A binder for this site has to satisfy two kinds of chemistry at once. The target, a semialdehyde dehydrogenase NAD-binding domain-containing protein from saccharomyceta, presents aromatic and aliphatic side chains interspersed with acidic and basic ones. Covering the nonpolar surface keeps water off it, but can also take water away from charged groups, which then need partners of their own. All the structures and binding effects described here are computed, not measured.

Target sequence: MNPKVFITGVTGFIGGDILYCIAHAHPDWEVSCLVRSPDKGAQVQQAYPQVRLVHGTTDDADLLETEASAADIVFHSAASDEHVPSAQAIVRGLSRRRRFAADGGGPGYYIHTSGAFALATETLATGKYGERFDKQYDDWEHVDELISLPDEAPHRRVDKVVLAADPARVRTAIVAPAVIYGQGRGPVKTKSAPLFEAFLRHRRVVTVGKGDNIWHNIHVQDLSQLYLRLGEAAASGGGNATWNDQGYYLAENGFYVNREMLALAARILYAKGLVASPTVEAVTPEESESILPWLKVMIGVDSRGIALRGRKLLGWQPTMPSFEDELEKSLVIDARDLGLL

The starting binder, a three-helix minibinder of 93 residues: SKERNERLIEKLKKLKKQTRKLVKVLEERVDDDNIDDDEAEEYEEMIKFLKKMIKIVEELIEAVENGDDDDDDVEDELKKIIFRIIVLVWDSF

The two are predicted to dock like this:
Amino acid sequence: MNPKVFITGVTGFIGGDILYCIAHAHPDWEVSCLVRSPDKGAQVQQAYPQVRLVHGTTDDADLLETEASAADIVFHSAASDEHVPSAQAIVRGLSRRRRFAADGGGPGYYIHTSGAFALATETLATGKYGERFDKQYDDWEHVDELISLPDEAPHRRVDKVVLAADPARVRTAIVAPAVIYGQGRGPVKTKSAPLFEAFLRHRRVVTVGKGDNIWHNIHVQDLSQLYLRLGEAAASGGGNATWNDQGYYLAENGFYVNREMLALAARILYAKGLVASPTVEAVTPEESESILPWLKVMIGVDSRGIALRGRKLLGWQPTMPSFEDELEKSLVIDARDLGLL
Amino acid sequence: SKERNERLIEKLKKLKKQTRKLVKVLEERVDDDNIDDDEAEEYEEMIKFLKKMIKIVEELIEAVENGDDDDDDVEDELKKIIFRIIVLVWDSF
Repeated sequence: MNPKVFITGVTGFIGGDILYCIAHAHPDWEVSCLVRSPDKGAQVQQAYPQVRLVHGTTDDADLLETEASAADIVFHSAASDEHVPSAQAIVRGLSRRRRFAADGGGPGYYIHTSGAFALATETLATGKYGERFDKQYDDWEHVDELISLPDEAPHRRVDKVVLAADPARVRTAIVAPAVIYGQGRGPVKTKSAPLFEAFLRHRRVVTVGKGDNIWHNIHVQDLSQLYLRLGEAAASGGGNATWNDQGYYLAENGFYVNREMLALAARILYAKGLVASPTVEAVTPEESESILPWLKVMIGVDSRGIALRGRKLLGWQPTMPSFEDELEKSLVIDARDLGLL
Repeated sequence: SKERNERLIEKLKKLKKQTRKLVKVLEERVDDDNIDDDEAEEYEEMIKFLKKMIKIVEELIEAVENGDDDDDDVEDELKKIIFRIIVLVWDSF
């Protein structure tokens, strides 16, 4: 029997690529998609005629609960990392799904998108932007730390709702992607941060403080493969995946030290005549405000997490080009979008 | 104390200024001829949210100036506003 799958965020960067993977790998799965924009919904329907559109938003709690109650598997990526009511509605719906209660069916499956910004807790607590902390998380031997992050951690409020689900009724997986790059295959093909717009407009590249802080990264197409493998595990009664208090999956395939990444960007942009210097200037958190408000948060937090669980349990292996290999293409796209090339 | 109130008002005014600057950045992006319609809609929702945060900050400044609220309660609300903006910034930029 083919699973009934409900997907939110299919017109966005992450969710669009999830839908691509599912629709191509499993064209016989019954897929319903939450769409807010009629024009974007029409694009989804044109690309995937077999998909049922569900018109609404993440604020439509009764709609989400109803759709989740009819589903076997829910992928929730529409504003999921910080939207408590939609996560609550999905858990309620999956807890009450008719196949579980009436016909001796198994639990429902909830694959939730969070984010590795949750791991920036030391920077946010101390205000030490541009600095590297000793703390490094992993989703295997130290997964207990990820599911018990302090209440002040980003995304924690929603993650707690997901983790509180009754595992007899709802098996949950939290996917916490690192910084996502590359081109997706949904309606949103790329996600340019205004970071490089600010650098291009000011013709300078800066770090906040020393730029010793670390980010991990993941190509969007490698990320969506992790979701596909989780969905396949869910469709086979849990498969080799782990769920609930063992269902936290970081997604990353490499890291960079921020000053080193920005130095590479500065050299590329300078070679193209787009910035005034091939070098990176260090500015204080206070000075960074004149370049872009909140720049210290965008480039100055330390977020260190190693993705082991998907690799070990699901055979998930990233294959896309590295962030460094894709950086020039990304910068050219940003410059062209601003009319500078 | 009077010194604590002055420092708290300074923090609130700084947050207000920061947030207004971000609104301006987003408004300029919405007016850009090259922006995608869905991206413009997302930025408009962010602008609406940020303007709401500015309004709350203005009310907190007034409350501290008038002596209407407990400084601990104002500091708690300030932390909540900063947190919501930080998450928005990280997710959107």

In the starting model, the binder's third helix lays Ile85, Ile86, Val89 and Trp90 against a nonpolar surface that includes the target's Phe117, Trp294, Val297 and Met298. The binder's first helix meets target Leu292, Pro293 and Trp294. Each design is made from, and compared with, the best one so far, which we call the template. Mutations are always in the binder.

The first design changes Asp68 to Glu, and computed binding is essentially unchanged. This loop residue has no lasting contact with the target in either form. The mutation keeps the charge and adds only a methylene group, so the interface has little to respond to. The starting binder remains the template.

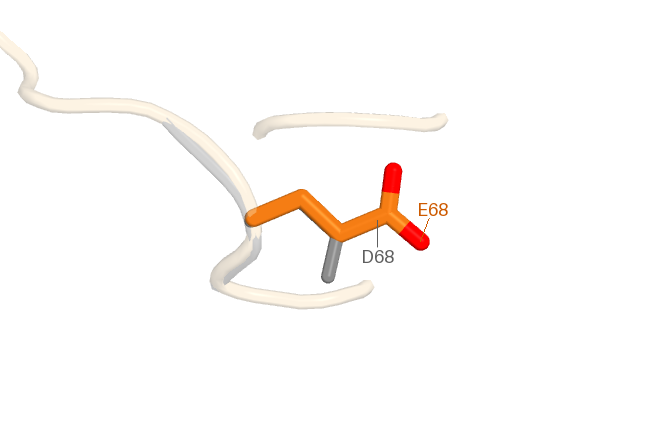
Asp68 to Glu, with the old binder laid onto the new pose, the old side chain in gray and the new one in orange; target residues, blue in the close-ups, are too distant to appear here. Each close-up shows one of several predicted models, with close polar atoms joined by dashes; the discussion ignores those that don't recur across predictions.

Next come Leu22 to Asn, Asp32 to Tyr and Asp38 to Phe, which together give a large predicted loss. In the template, Leu22 of the first helix rests on target Pro293, the loop residue Asp32 grazes target Arg201 and Leu338, and Asp38 of the second helix forms a salt bridge with target Lys40. The mutant cannot be placed reliably, so its contacts are unknown. A polar amide is a poor substitute for leucine against a proline ring, and phenylalanine cannot form a salt bridge, but the damage cannot be assigned to any one mutation. All three are dropped.

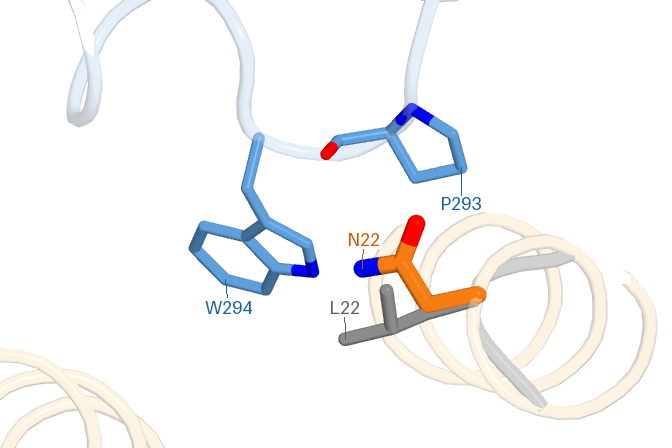
Leu22 to Asn near target Pro293 and Trp294, with the variant laid onto the earlier design's pose.

A design combining Leu15 to Lys, Asp38 to Ala and Phe83 to Trp comes out behind in the prediction. Before mutation, Leu15 of the first helix lies against target Trp294, Asp38 pairs with target Lys40, and Phe83 of the third helix covers target Glu152, Ala153 and Pro154. Again there is no trustworthy pose. Putting a charge into a nonpolar contact, removing an ion pair and enlarging a ring are all possible costs, and this design cannot separate them. The template stands.

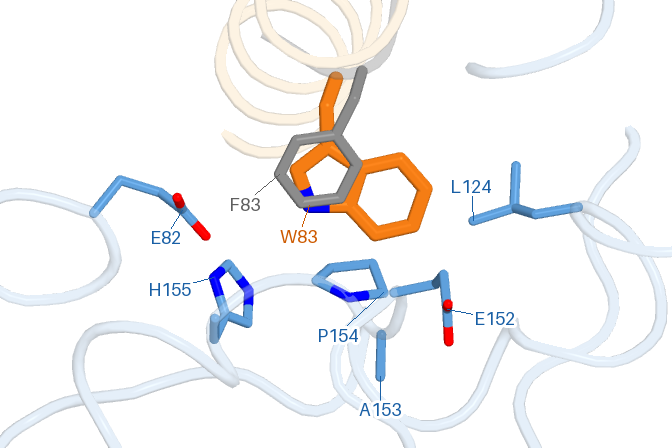
Phe83 to Trp beside target Glu82, Leu124 and the stretch from Glu152 to His155.

Changing Val87 to Lys is computed to be strongly unfavorable. The valine, on the third helix, sits against target Glu82, so one might expect lysine to find a salt bridge there. Instead, the prediction no longer settles on a binding arrangement. A likely reading is that this spot suits a compact nonpolar group and cannot accommodate a long side chain whose charge needs solvation. A nearby opposite charge does not guarantee a usable ion pair, and valine stays.

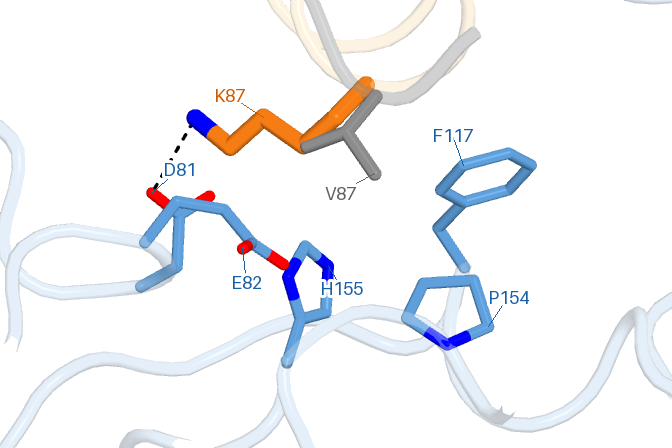
Val87 to Lys among target Asp81, Glu82, Phe117, Pro154 and His155.

With Glu41 to Gly, the prediction hardly moves. This glutamate on the second helix only brushes target Arg36, and glycine makes no sustained contact. So marginal an interaction apparently contributes little in this template, which is left as it is.

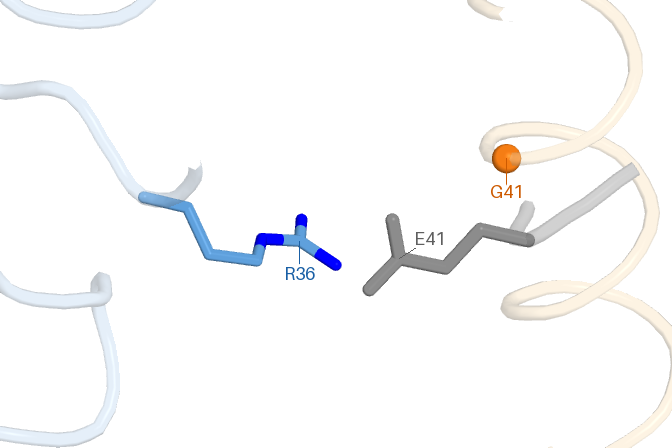
Glu41 to Gly near target Arg36.

Computed binding goes down when Gln18 to Glu, Leu22 to Met and Ile85 to Met are made together. In the template, Gln18 of the first helix hydrogen bonds to target Glu289 and leans on target Trp294, while Leu22 and Ile85 meet target Pro293 and Trp294, respectively. The mutant's placement is too uncertain to read. Glutamate might be repelled by Glu289, and the flexible methionines might fit less snugly than the branched residues they replace, but neither idea is tested alone. None of these mutations is retained.

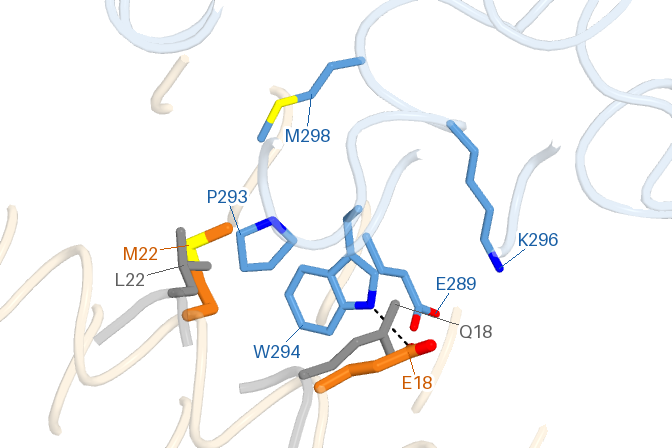
Gln18 to Glu and Leu22 to Met, with target Glu289, Pro293, Trp294, Lys296 and Met298.

Reversing a charge on the third helix, Lys80 to Glu, brings a predicted gain. The lysine has no steady partner on the target, whereas the glutamate forms a salt bridge with target Arg157. The gain probably comes from offering that guanidinium group a carboxylate in place of another positive charge. This design becomes the template.

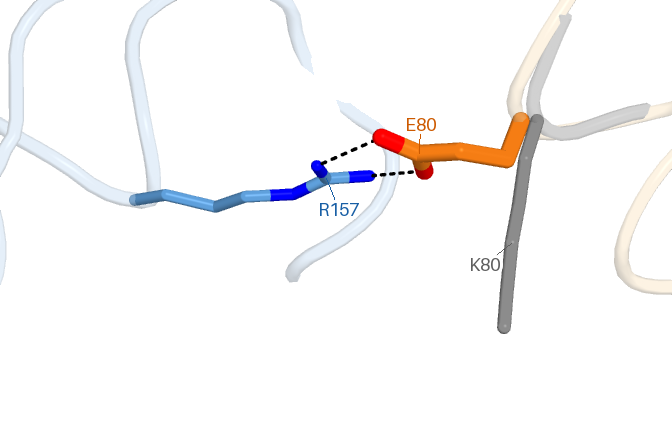
Lys80 to Glu beside target Arg157.

On that background, Phe83 to Tyr is computed to be favorable. The phenylalanine now lies against target Pro154 and Arg157. Tyrosine preserves that packing, extends it to target Glu82, and hydrogen bonds to both Glu82 and the backbone of target His155. The added hydroxyl seems well suited to a place where a ring is surrounded by polar groups. Elsewhere, binder Asn34 picks up a hydrogen bond to the backbone of target Leu338 and binder Asp38 leaves target Lys40, so the change is not purely local. Tyr83 joins Glu80 in the template.

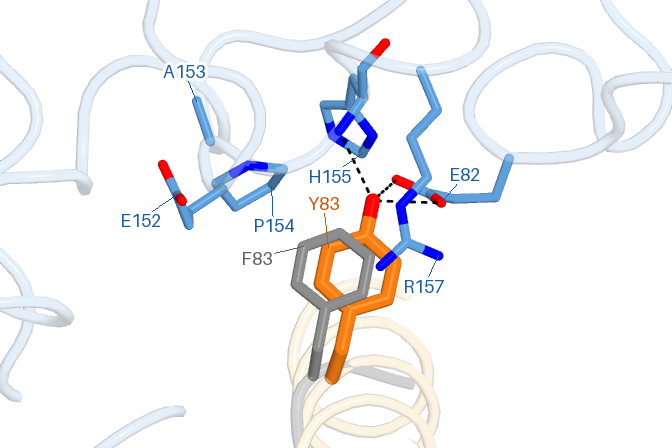
Phe83 to Tyr, with target Glu82, Glu152, Ala153, Pro154, His155 and Arg157.

Replacing Ile86 with Gly results in a predicted loss. From the third helix, isoleucine reaches target Leu124, Trp294 and Val297, while glycine only skims target Phe117, Trp294 and Val297. Removing the side chain presumably leaves this nonpolar surface poorly filled, and glycine also tends to destabilize helices. The template keeps Ile86.

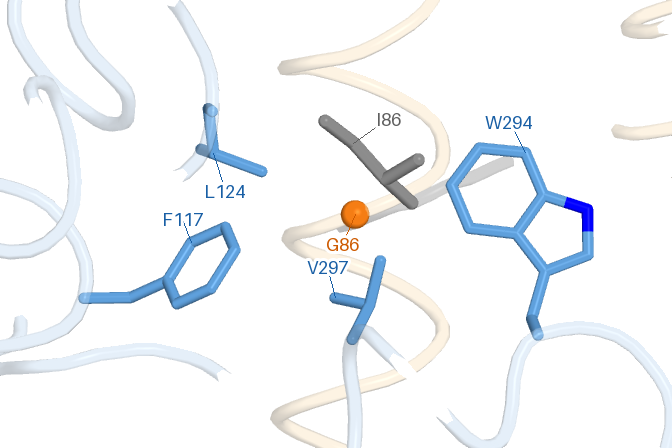
Ile86 to Gly, facing target Phe117, Leu124, Trp294 and Val297.

The combination of Thr19 to Ile, Arg29 to Tyr and Phe93 to Leu comes out ahead in the prediction. On the first helix, Thr19 has no consistent contact, but isoleucine reaches target Trp294. Arg29, on the same helix, pairs with target Glu197 while also sitting near the positive target Arg201. Tyrosine gives up that salt bridge, lies against target Pro194, Glu197 and Arg201, and hydrogen bonds to the backbone of target Ala198. At the binder's C-terminus, leucine keeps phenylalanine's contact with target Met298 but loses those with Pro194 and Leu292. Fuller coverage of the tryptophan and relief of charge repulsion are both plausible explanations, although no mutation can be credited individually. All three enter the template.

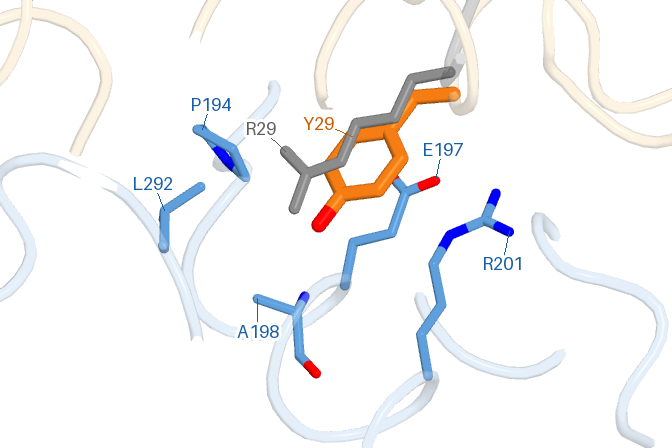
Arg29 to Tyr, with target Pro194, Glu197, Ala198, Arg201 and Leu292.

Shortening Glu42 to Asp leaves computed binding about level. The glutamate, on the second helix, has only glancing contact with target Lys191 and Ser192, and the aspartate just reaches Ser192. The charge is conserved and little contact is at stake, which may explain the indifference. The template is unchanged.

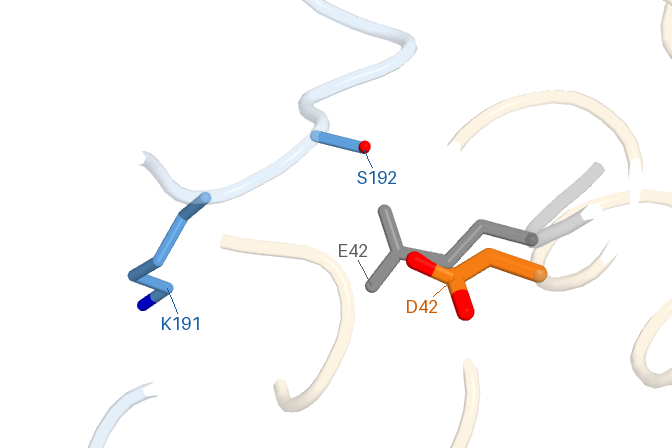
Glu42 to Asp near target Lys191 and Ser192.

Another charge reversal on the third helix, Asp76 to Arg, makes no appreciable predicted difference. Neither residue engages the target in a sustained way. The contrast with position 80 suggests that a charge matters mainly when a partner is within reach. Asp76 stays.

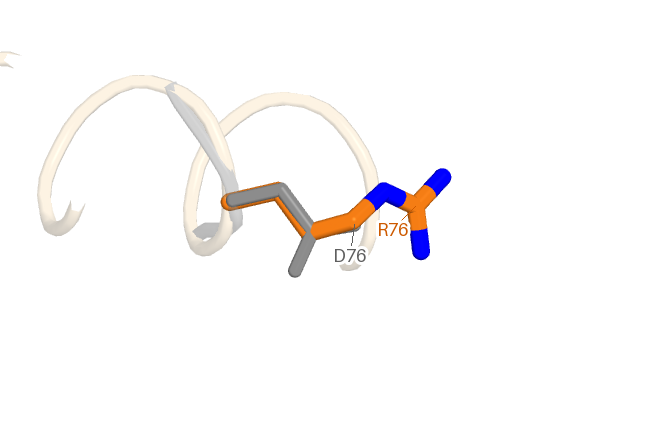
Asp76 to Arg, with no target residue close enough to be drawn.

For Glu45 to Lys, computed binding goes down. The glutamate on the second helix forms a salt bridge with target Arg36, and lysine finds no stable contact in its place. New backbone hydrogen bonds appear, from binder Asp36 to target Asp337 and from binder Leu93 to target Lys191, but evidently do not compensate. Trading an attraction for a possible repulsion is the likely cause, and Glu45 is kept.

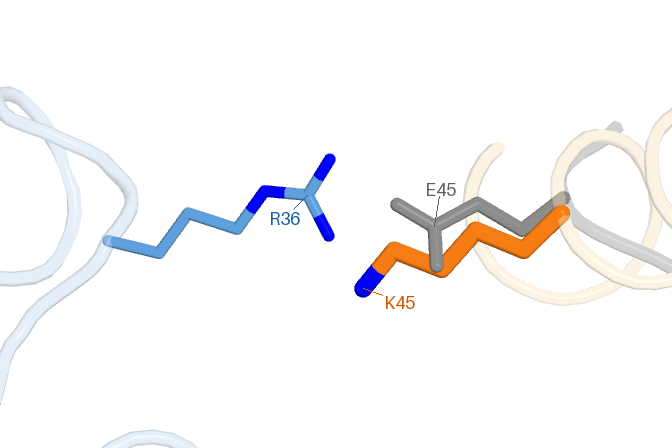
Glu45 to Lys beside target Arg36.

Making Gln18 to Glu, Ile85 to Val and Ser92 to Leu together is computed to be unfavorable. Glu18 still touches target Trp294 and makes a backbone hydrogen bond with it, but the hydrogen bond to target Glu289 is gone. On the third helix, Val85 maintains contact with Trp294, and Leu92 adds target Met298 to serine's contact with Pro194. The first helix's packing also shifts: Ile19 loses target Trp294 and Leu22 loses target Pro293, which binder Lys21 and Val25 now touch. Both designs carrying Glu18 fall behind, consistent with repulsion from Glu289, though each includes other mutations that could be responsible. The template is retained.

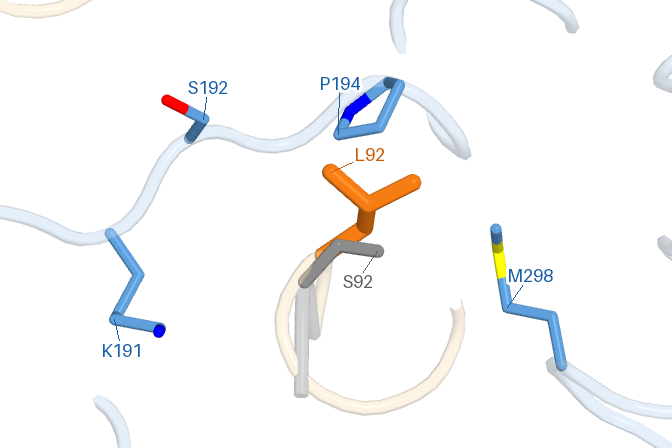
Ser92 to Leu, with target Lys191, Ser192, Pro194 and Met298.

The best design overall therefore carries Thr19 to Ile, Arg29 to Tyr, Lys80 to Glu, Phe83 to Tyr and Phe93 to Leu. It comes out far ahead of the starting binder in the prediction, and its interface is modelled with confidence.

Its sequence: SKERNERLIEKLKKLKKQIRKLVKVLEEYVDDDNIDDDEAEEYEEMIKFLKKMIKIVEELIEAVENGDDDDDDVEDELKEIIYRIIVLVWDSL

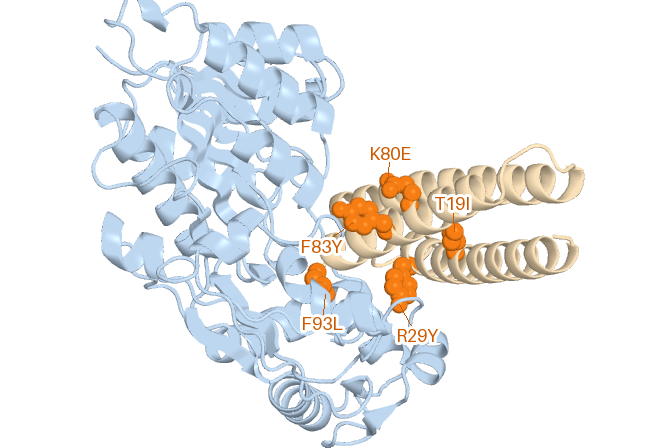
The whole final complex, with the target in pale blue, the binder in pale orange and the side chains that differ from the start as orange spheres.

The predictions favor a nonpolar center for a binder to this target. Binder Leu15, Ile19, Leu22, Ile85 and Val89 surround target Trp294, Ile86 covers target Phe117, Leu124 and Val297, and Trp90 meets target Phe117, Val179, Trp215 and Val301. Within this group, only Ile86 is tested alone, so the case for the others rests mostly on their modelled contacts. Neighboring binder position 87 is best left compact and uncharged.

Around that center, the predictions favor matched polar partners: acids at binder positions 45 and 80 for target Arg36 and Arg157, and tyrosine at 83 to combine packing with hydrogen bonds to target Glu82 and His155. With less certainty, they support tyrosine at binder position 29, against target Pro194 and Arg201, and neutral glutamine at 18, beside target Glu289. The changes to avoid are stripping the side chain from binder position 86 and placing lysine at 45, 80 or 87, while the substitutions tried at 41, 42, 68 and 76 make little computed difference.